Residue replacements in a minibinder against a putative thioredoxin

The target is a putative thioredoxin from Jenstvirus jenst.

Target sequence: MQVLNFLDTRCSPCKQLTLKLEKIAEARGLTIEEIDIEQNPSLAEKHSVMSVPTVVLVKAEVEVGRFVGDQPEAVIAAHVDQALNT

Starting minibinder sequence: GRRLPDVRPDRVRSREDAVRALRTAIDAAERQGERETARQLRAMLAGLQQGNFVPIWWVQPILRKALRILRAN

Folding the sequences together gives this model.
Amino acid sequence: MQVLNFLDTRCSPCKQLTLKLEKIAEARGLTIEEIDIEQNPSLAEKHSVMSVPTVVLVKAEVEVGRFVGDQPEAVIAAHVDQALNT
Amino acid sequence: GRRLPDVRPDRVRSREDAVRALRTAIDAAERQGERETARQLRAMLAGLQQGNFVPIWWVQPILRKALRILRAN
Repeated sequence: MQVLNFLDTRCSPCKQLTLKLEKIAEARGLTIEEIDIEQNPSLAEKHSVMSVPTVVLVKAEVEVGRFVGDQPEAVIAAHVDQALNT
Repeated sequence: GRRLPDVRPDRVRSREDAVRALRTAIDAAERQGERETARQLRAMLAGLQQGNFVPIWWVQPILRKALRILRAN
């Protein structure tokens, strides 16, 4: 499963979400792809990212989940686990 | 009544401009039953209102697309 973390260097909630997401992904053996929206505007458009932070979860090139904004750690884990079981 | 363009995408220069323009476009899209257009605009507006980052240069093209769809009705 791919974990696409859309972010921007000026985005304070992006840093907070990234710290939580790194812990959750490491515990599950997942790699996070950090995607700077200024460096990758076409990829943000492809995934219909409307604000950052946005995390898109992909299996075999199919989106299986997403969440927007910084979230409590338990909520992030629930999204990741639901996508793993999809 | 006649519909007048009250959203000028090229004039959106600040967060406040973006919020106002998005709200106006959302209201129009909902009145016309353009559910997908309304959904995309609401997602962007929600990001702005939740303190997430939305680049201003993302707002202009989404508004232009919305206006094109709404004018075709």

All structures and binding effects described here are predicted by computation, and none is measured.

Trial 1. The starting design is the current lead. What does P55Q, in the loop before the binder's helix 3, do to it?

Result: Predicted affinity decreases sharply. Binder Pro55 rests against target Ile37, while the glutamine variant has no reliable modelled position on the target. Proline probably helps both by stiffening the loop and by offering isoleucine a nonpolar surface.

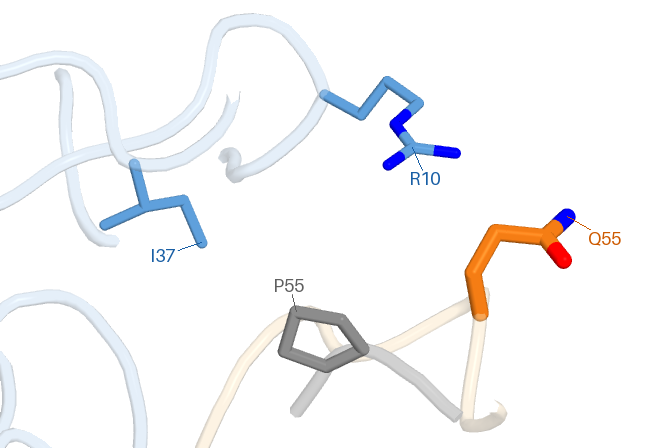
P55Q laid onto the earlier design's pose, with the old side chain in gray, the new one in orange, and target Arg10 and Ile37 in blue. Dashes in these pictures mark polar contacts in a single prediction; the description keeps to bonds found in a majority of the models.

Trial 2. How does E36R, a charge reversal in the binder's helix 2, compare with the current lead?

Result: The replacement is predicted to be neutral and is not kept. Neither glutamate nor arginine holds a steady contact with the target in this design, which may explain why the charge matters so little.

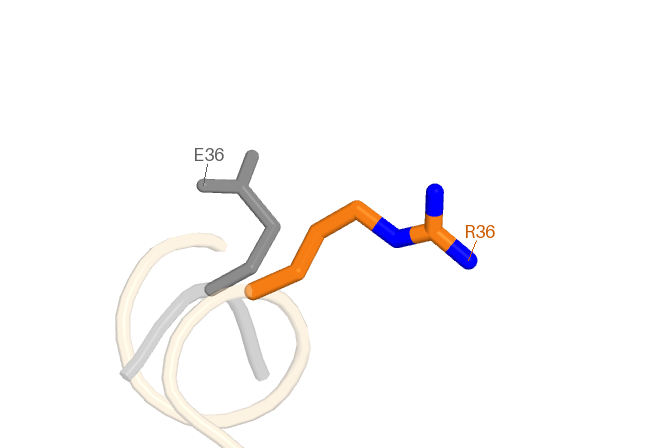
E36R, with no target residue near enough to be drawn.

Trial 3. What follows from F53H, in the loop between the binder's helices 2 and 3?

Result: Computed binding goes down steeply. Binder Phe53 nestles among target Asp8, Cys11, Ile37 and Val52, and its backbone hydrogen-bonds to that of Val52. The variant cannot be placed with confidence, suggesting that the smaller, more polar ring is not enough to anchor an otherwise unchanged binder.

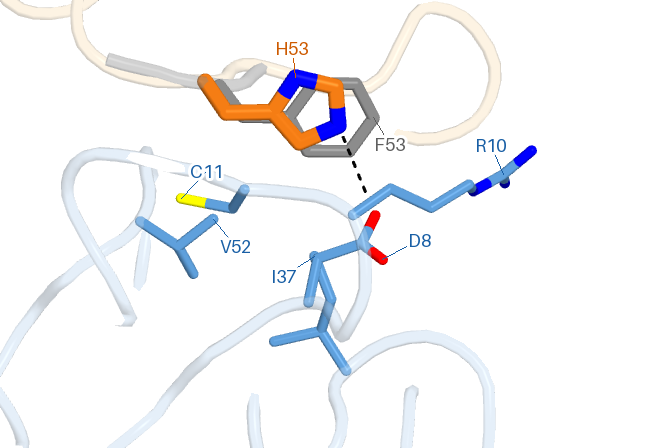
F53H beside target Asp8, Arg10, Cys11, Ile37 and Val52.

Trial 4. How does the binder fare with M44F/F53I, which alters helix 2 and the loop after it?

Result: The pair is predicted to destabilize the complex greatly. In the current lead, Met44 lies against target Met50 and Phe53 covers the patch around target Val52. No dependable binding arrangement emerges for the variant. Either change of shape could spoil the fit, and this trial cannot separate them.

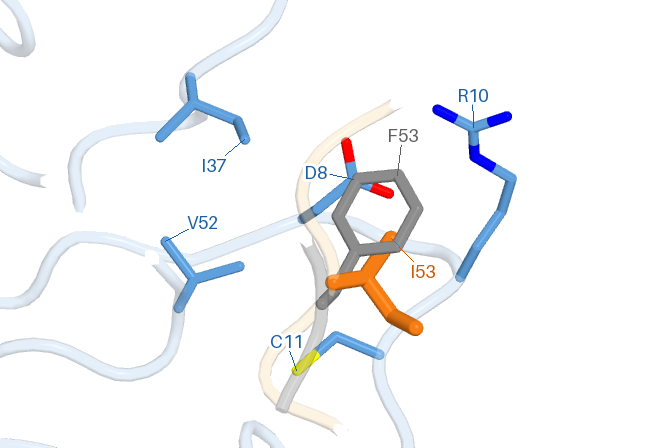
F53I laid onto the earlier design's pose, near target Asp8, Cys11, Ile37 and Val52.

Trial 5. What is the effect of F53G/W58P, in the same binder loop and helix 3?

Result: This combination is predicted to be strongly deleterious. Binder Trp58 spans target Ile37, Ala44, Val49 and Met50, a largely nonpolar surface. With its ring and that of Phe53 both gone, the binder's placement is uncertain. Lost packing and a disturbed backbone are both plausible causes.

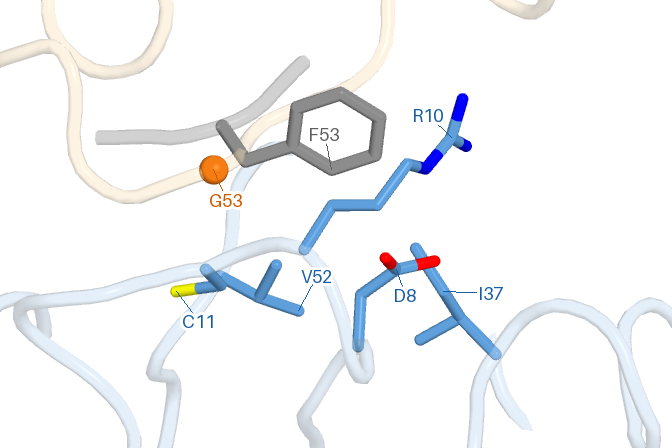
F53G overlaid on the earlier design's pose, with target Asp8, Cys11, Ile37 and Val52.

Trial 6. What happens when M44F is made alone in the binder's helix 2?

Result: There is a large decrease in predicted affinity. Binder Met44 meets target Met50, whereas phenylalanine yields no convincing complex. A rigid ring may fit poorly where a flexible chain can adapt. This replacement could account for the loss in trial 4, although that does not show F53I to be harmless.

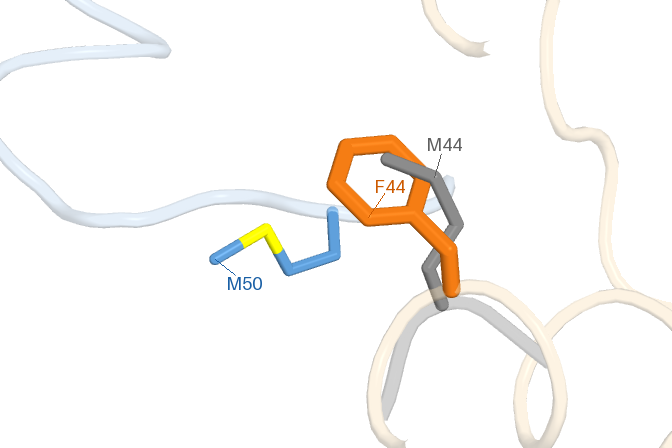
M44F next to target Met50.

Trial 7. How does N52S/F53G, at adjacent positions in the binder's loop, affect the design?

Result: Computed binding goes far down. Binder Asn52 only grazes target Ser51, Val52, Pro53, Val68 and Gly69, while Phe53 is well engaged, and the variant has no trustworthy modelled position. Removal of the ring is a likely cause, but the serine may contribute.

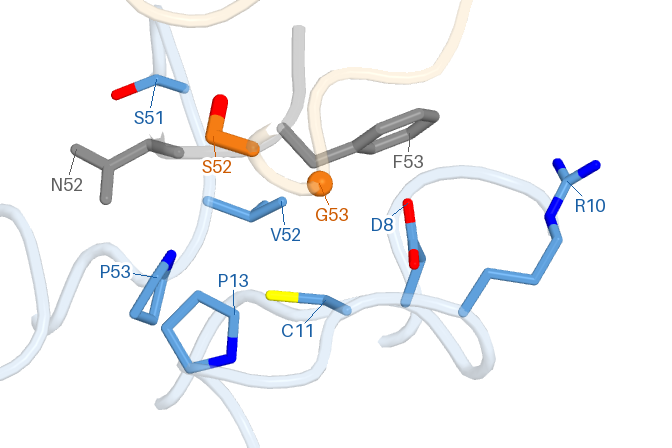
N52S/F53G near target Asp8, Cys11, Ser51, Val52 and Pro53.

Trial 8. What does W57F, an exchange of aromatic rings in the binder's helix 3, do?

Result: Predicted affinity decreases. Binder Trp57 leans on target Glu38, and with phenylalanine the arrangement of the complex becomes uncertain. The broader tryptophan ring probably covers the carbon portion of the glutamate side chain better.

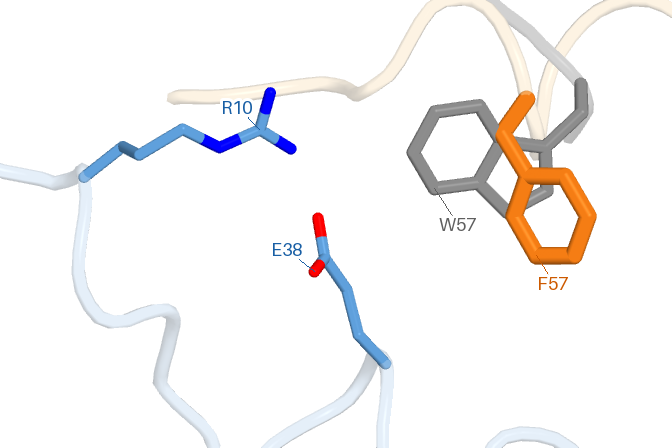
W57F with target Arg10 and Glu38.

Trial 9. How does the current lead respond to M44I in helix 2?

Result: The replacement is predicted to destabilize the complex severely. The contact between binder Met44 and target Met50 gives way to a model with no reliable interface. Isoleucine and phenylalanine are both nonpolar, so methionine's slender, unbranched shape appears to matter as well as its hydrophobicity.

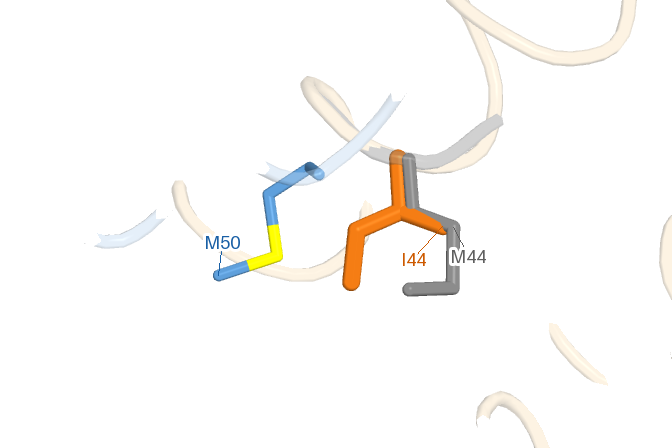
M44I laid onto the earlier design's pose, beside target Met50.

Trial 10. What comes of making N52S alone in the binder's loop?

Result: Computed binding goes down. Binder Asn52 makes only glancing contact around target Ser51 and Val68, yet the serine variant cannot be positioned reliably. Such light contacts do not readily explain the loss, though the shorter side chain may offer too little surface.

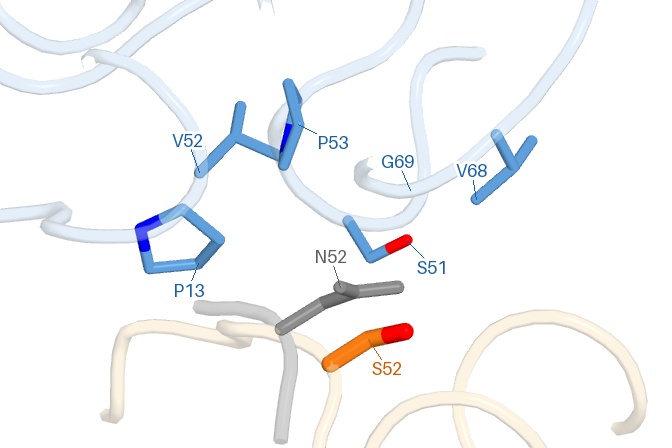
N52S among target Ser51, Val52, Pro53, Val68 and Gly69.

Trial 11. What is the outcome of G47D in the binder's helix 2?

Result: It is predicted to be highly deleterious, and the starting design remains the current lead. Binder Gly47 just brushes target Ser51, and aspartate leaves no credible bound arrangement. There may be too little room here for a side chain, particularly a charged one that prefers to stay in water.

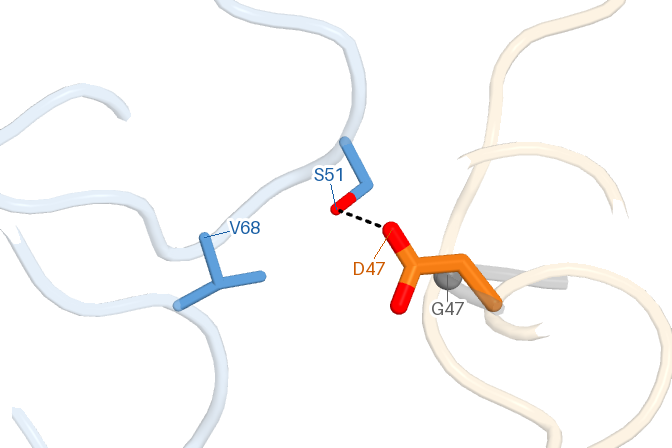
G47D near target Ser51 and Val68.

Trial 12. How does the binder fare with F53H/P61L, in the loop and helix 3?

Result: Predicted affinity increases greatly, and this variant becomes the current lead. Binder His53 keeps the packing against target Asp8, Cys11 and Val52 and the backbone hydrogen bond to Val52. It gives up target Ile37 but adds a hydrogen bond to Asp8, which a phenylalanine ring cannot make. Elsewhere, binder Gln40 gains a hydrogen bond to target Ser48, and binder Trp57 reaches target Ile37 and Pro41.

Neither proline nor leucine at binder position 61 steadily touches the target. Yet P61L is the only difference from trial 3, so it is decisive when His53 is present. Proline lacks the backbone NH used in helical hydrogen bonds, and its removal may let helix 3 settle into a better shape. Because P61L is not tried alone, whether histidine outdoes phenylalanine here is unknown.

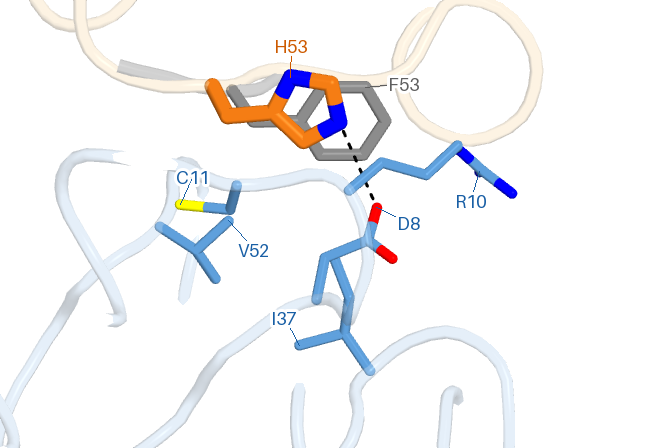
F53H with target Asp8, Arg10, Cys11, Ile37 and Val52.

Trial 13. With F53H/P61L carried forward, what does P5R/R13E do in the loop region near the binder's N terminus?

Result: Computed binding is essentially unchanged, and the current lead stays. Neither position has a lasting contact with the target before or after replacement, so the altered charges probably face solvent.

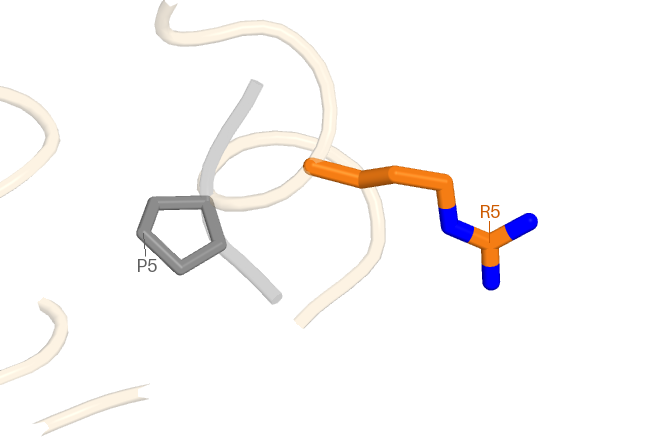
P5R, with no target residue close enough to appear.

Trial 14. What is the effect of E36R in helix 2 of the current lead?

Result: It is predicted to be beneficial and is carried forward. Binder Glu36 skims target Ser48, whereas Arg36 lightly touches target Glu45, and binder Trp57 loses its contact with target Pro41. These contacts alone do not explain the gain, although a positive charge near Glu45 should be more favorable than a negative one. The neutral result in trial 2 suggests that the benefit depends on the interface formed after F53H/P61L.

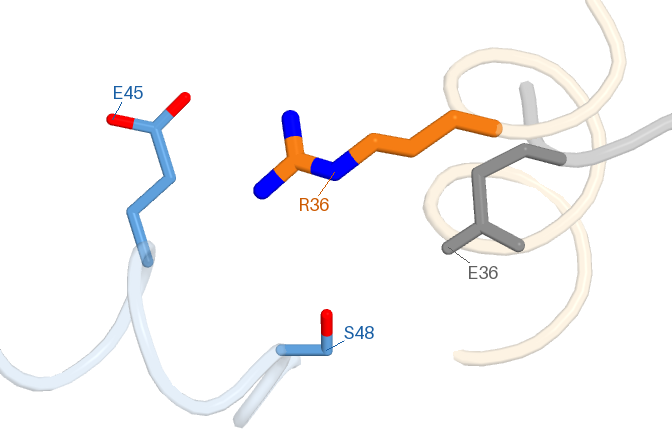
E36R near target Glu45 and Ser48.

Trial 15. What follows from N52L in the binder's loop?

Result: Computed binding goes up, making this variant the current lead. Binder Asn52 only grazes the target, but Leu52 sits against target Ser51. Helix 2 also engages further: binder Arg36 gains a salt bridge with target Glu45 and a hydrogen bond to the backbone of target Lys46, while binder Gln40 bonds to the Glu45 backbone. Leucine may supply packing surface that asparagine and serine lack, seating the binder so that these polar contacts can form.

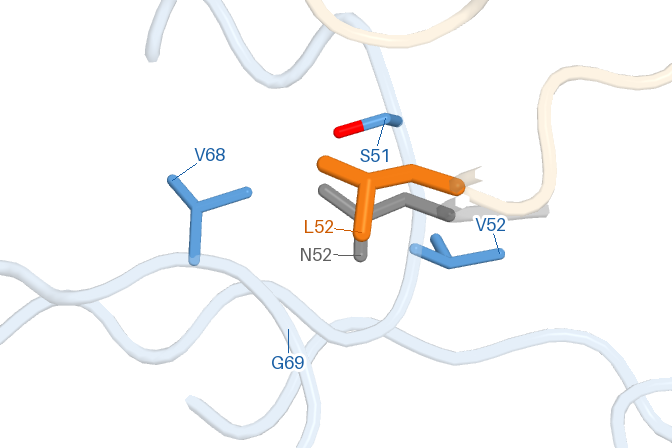
N52L beside target Ser51, Val52, Val68 and Gly69.

Trial 16. How does A43L/W57N, in the binder's helices 2 and 3, compare with the current lead?

Result: The pair is predicted to destabilize the complex and is not kept. Binder Leu43 touches target Met50 as alanine does, but Asn57 loses the tryptophan's hold on target Ile37 and Glu38. A new contact between binder Leu61 and target Pro41 does not compensate. Loss of the large ring is the likelier cause, in keeping with trial 8, though neither replacement is tested alone.

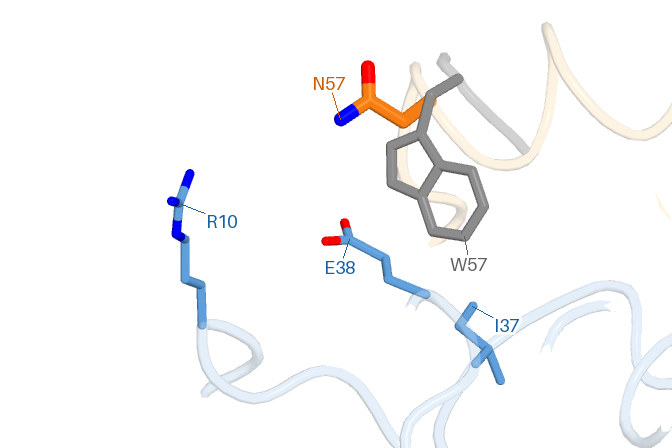
W57N with target Arg10, Ile37 and Glu38.

Trial 17. What does W58R do in the binder's helix 3?

Result: Predicted affinity decreases by a wide margin, so the current lead stands. Binder Trp58 lies against target Ile37, Pro41, Ala44, Glu45 and Met50 and hydrogen-bonds to the backbone of target Val49. The arginine variant finds no well-defined position. Arginine can also donate hydrogen bonds, but it probably cannot fill this mostly nonpolar site, and burying its charge would be costly.

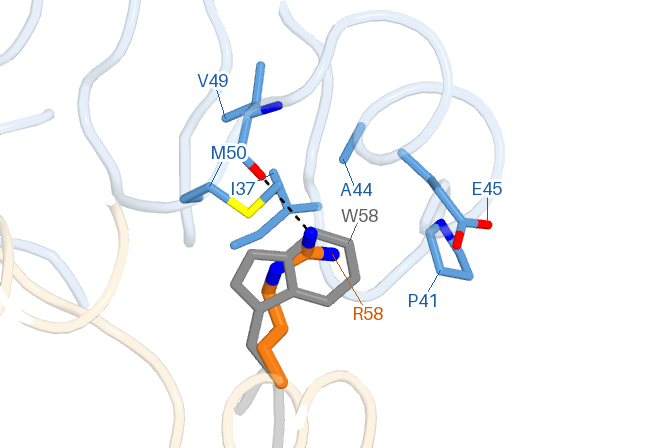
W58R among target Ile37, Pro41, Ala44, Glu45, Val49 and Met50.

The best design overall comes from trial 15 and carries E36R/N52L/F53H/P61L. Its predicted binding is far better than that of the starting design, and its interface is modelled with confidence.

Final sequence: GRRLPDVRPDRVRSREDAVRALRTAIDAAERQGERRTARQLRAMLAGLQQGLHVPIWWVQLILRKALRILRAN

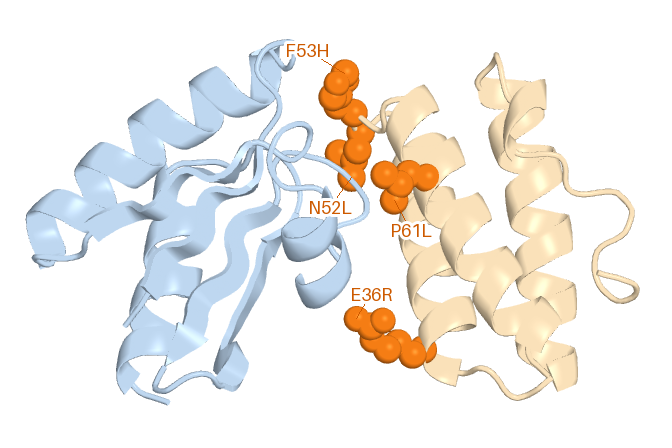
The whole final complex, with the target in pale blue, the binder in pale orange and the side chains that differ from the start as orange spheres.

Against this target, the predictions favor a nonpolar core over target Ile37 and Met50. They prefer tryptophan at binder positions 57 and 58 and a flexible methionine at 44. Binder Ala43 and Ile62 also meet Met50, and Pro55 meets Ile37. In the binder's loop, Leu52 and Val54 rest on target Ser51, while position 53 holds a ring against target Cys11 and pairs its backbone with target Val52. Histidine there adds a hydrogen bond to target Asp8, but is favored only with leucine in place of binder Pro61.

Beside this core, the predictions favor positive and hydrogen-bonding side chains. Binder Arg36 and Lys65 form salt bridges with target Glu45, and binder Gln40 bonds to target Glu45 and Ser48, although positions 40 and 65 are never varied. In the binder, the predictions argue against a ring or branched side chain at 44, aspartate at 47, serine at 52, glutamine at 55, smaller side chains at 57, a charge at 58 and proline within helix 3.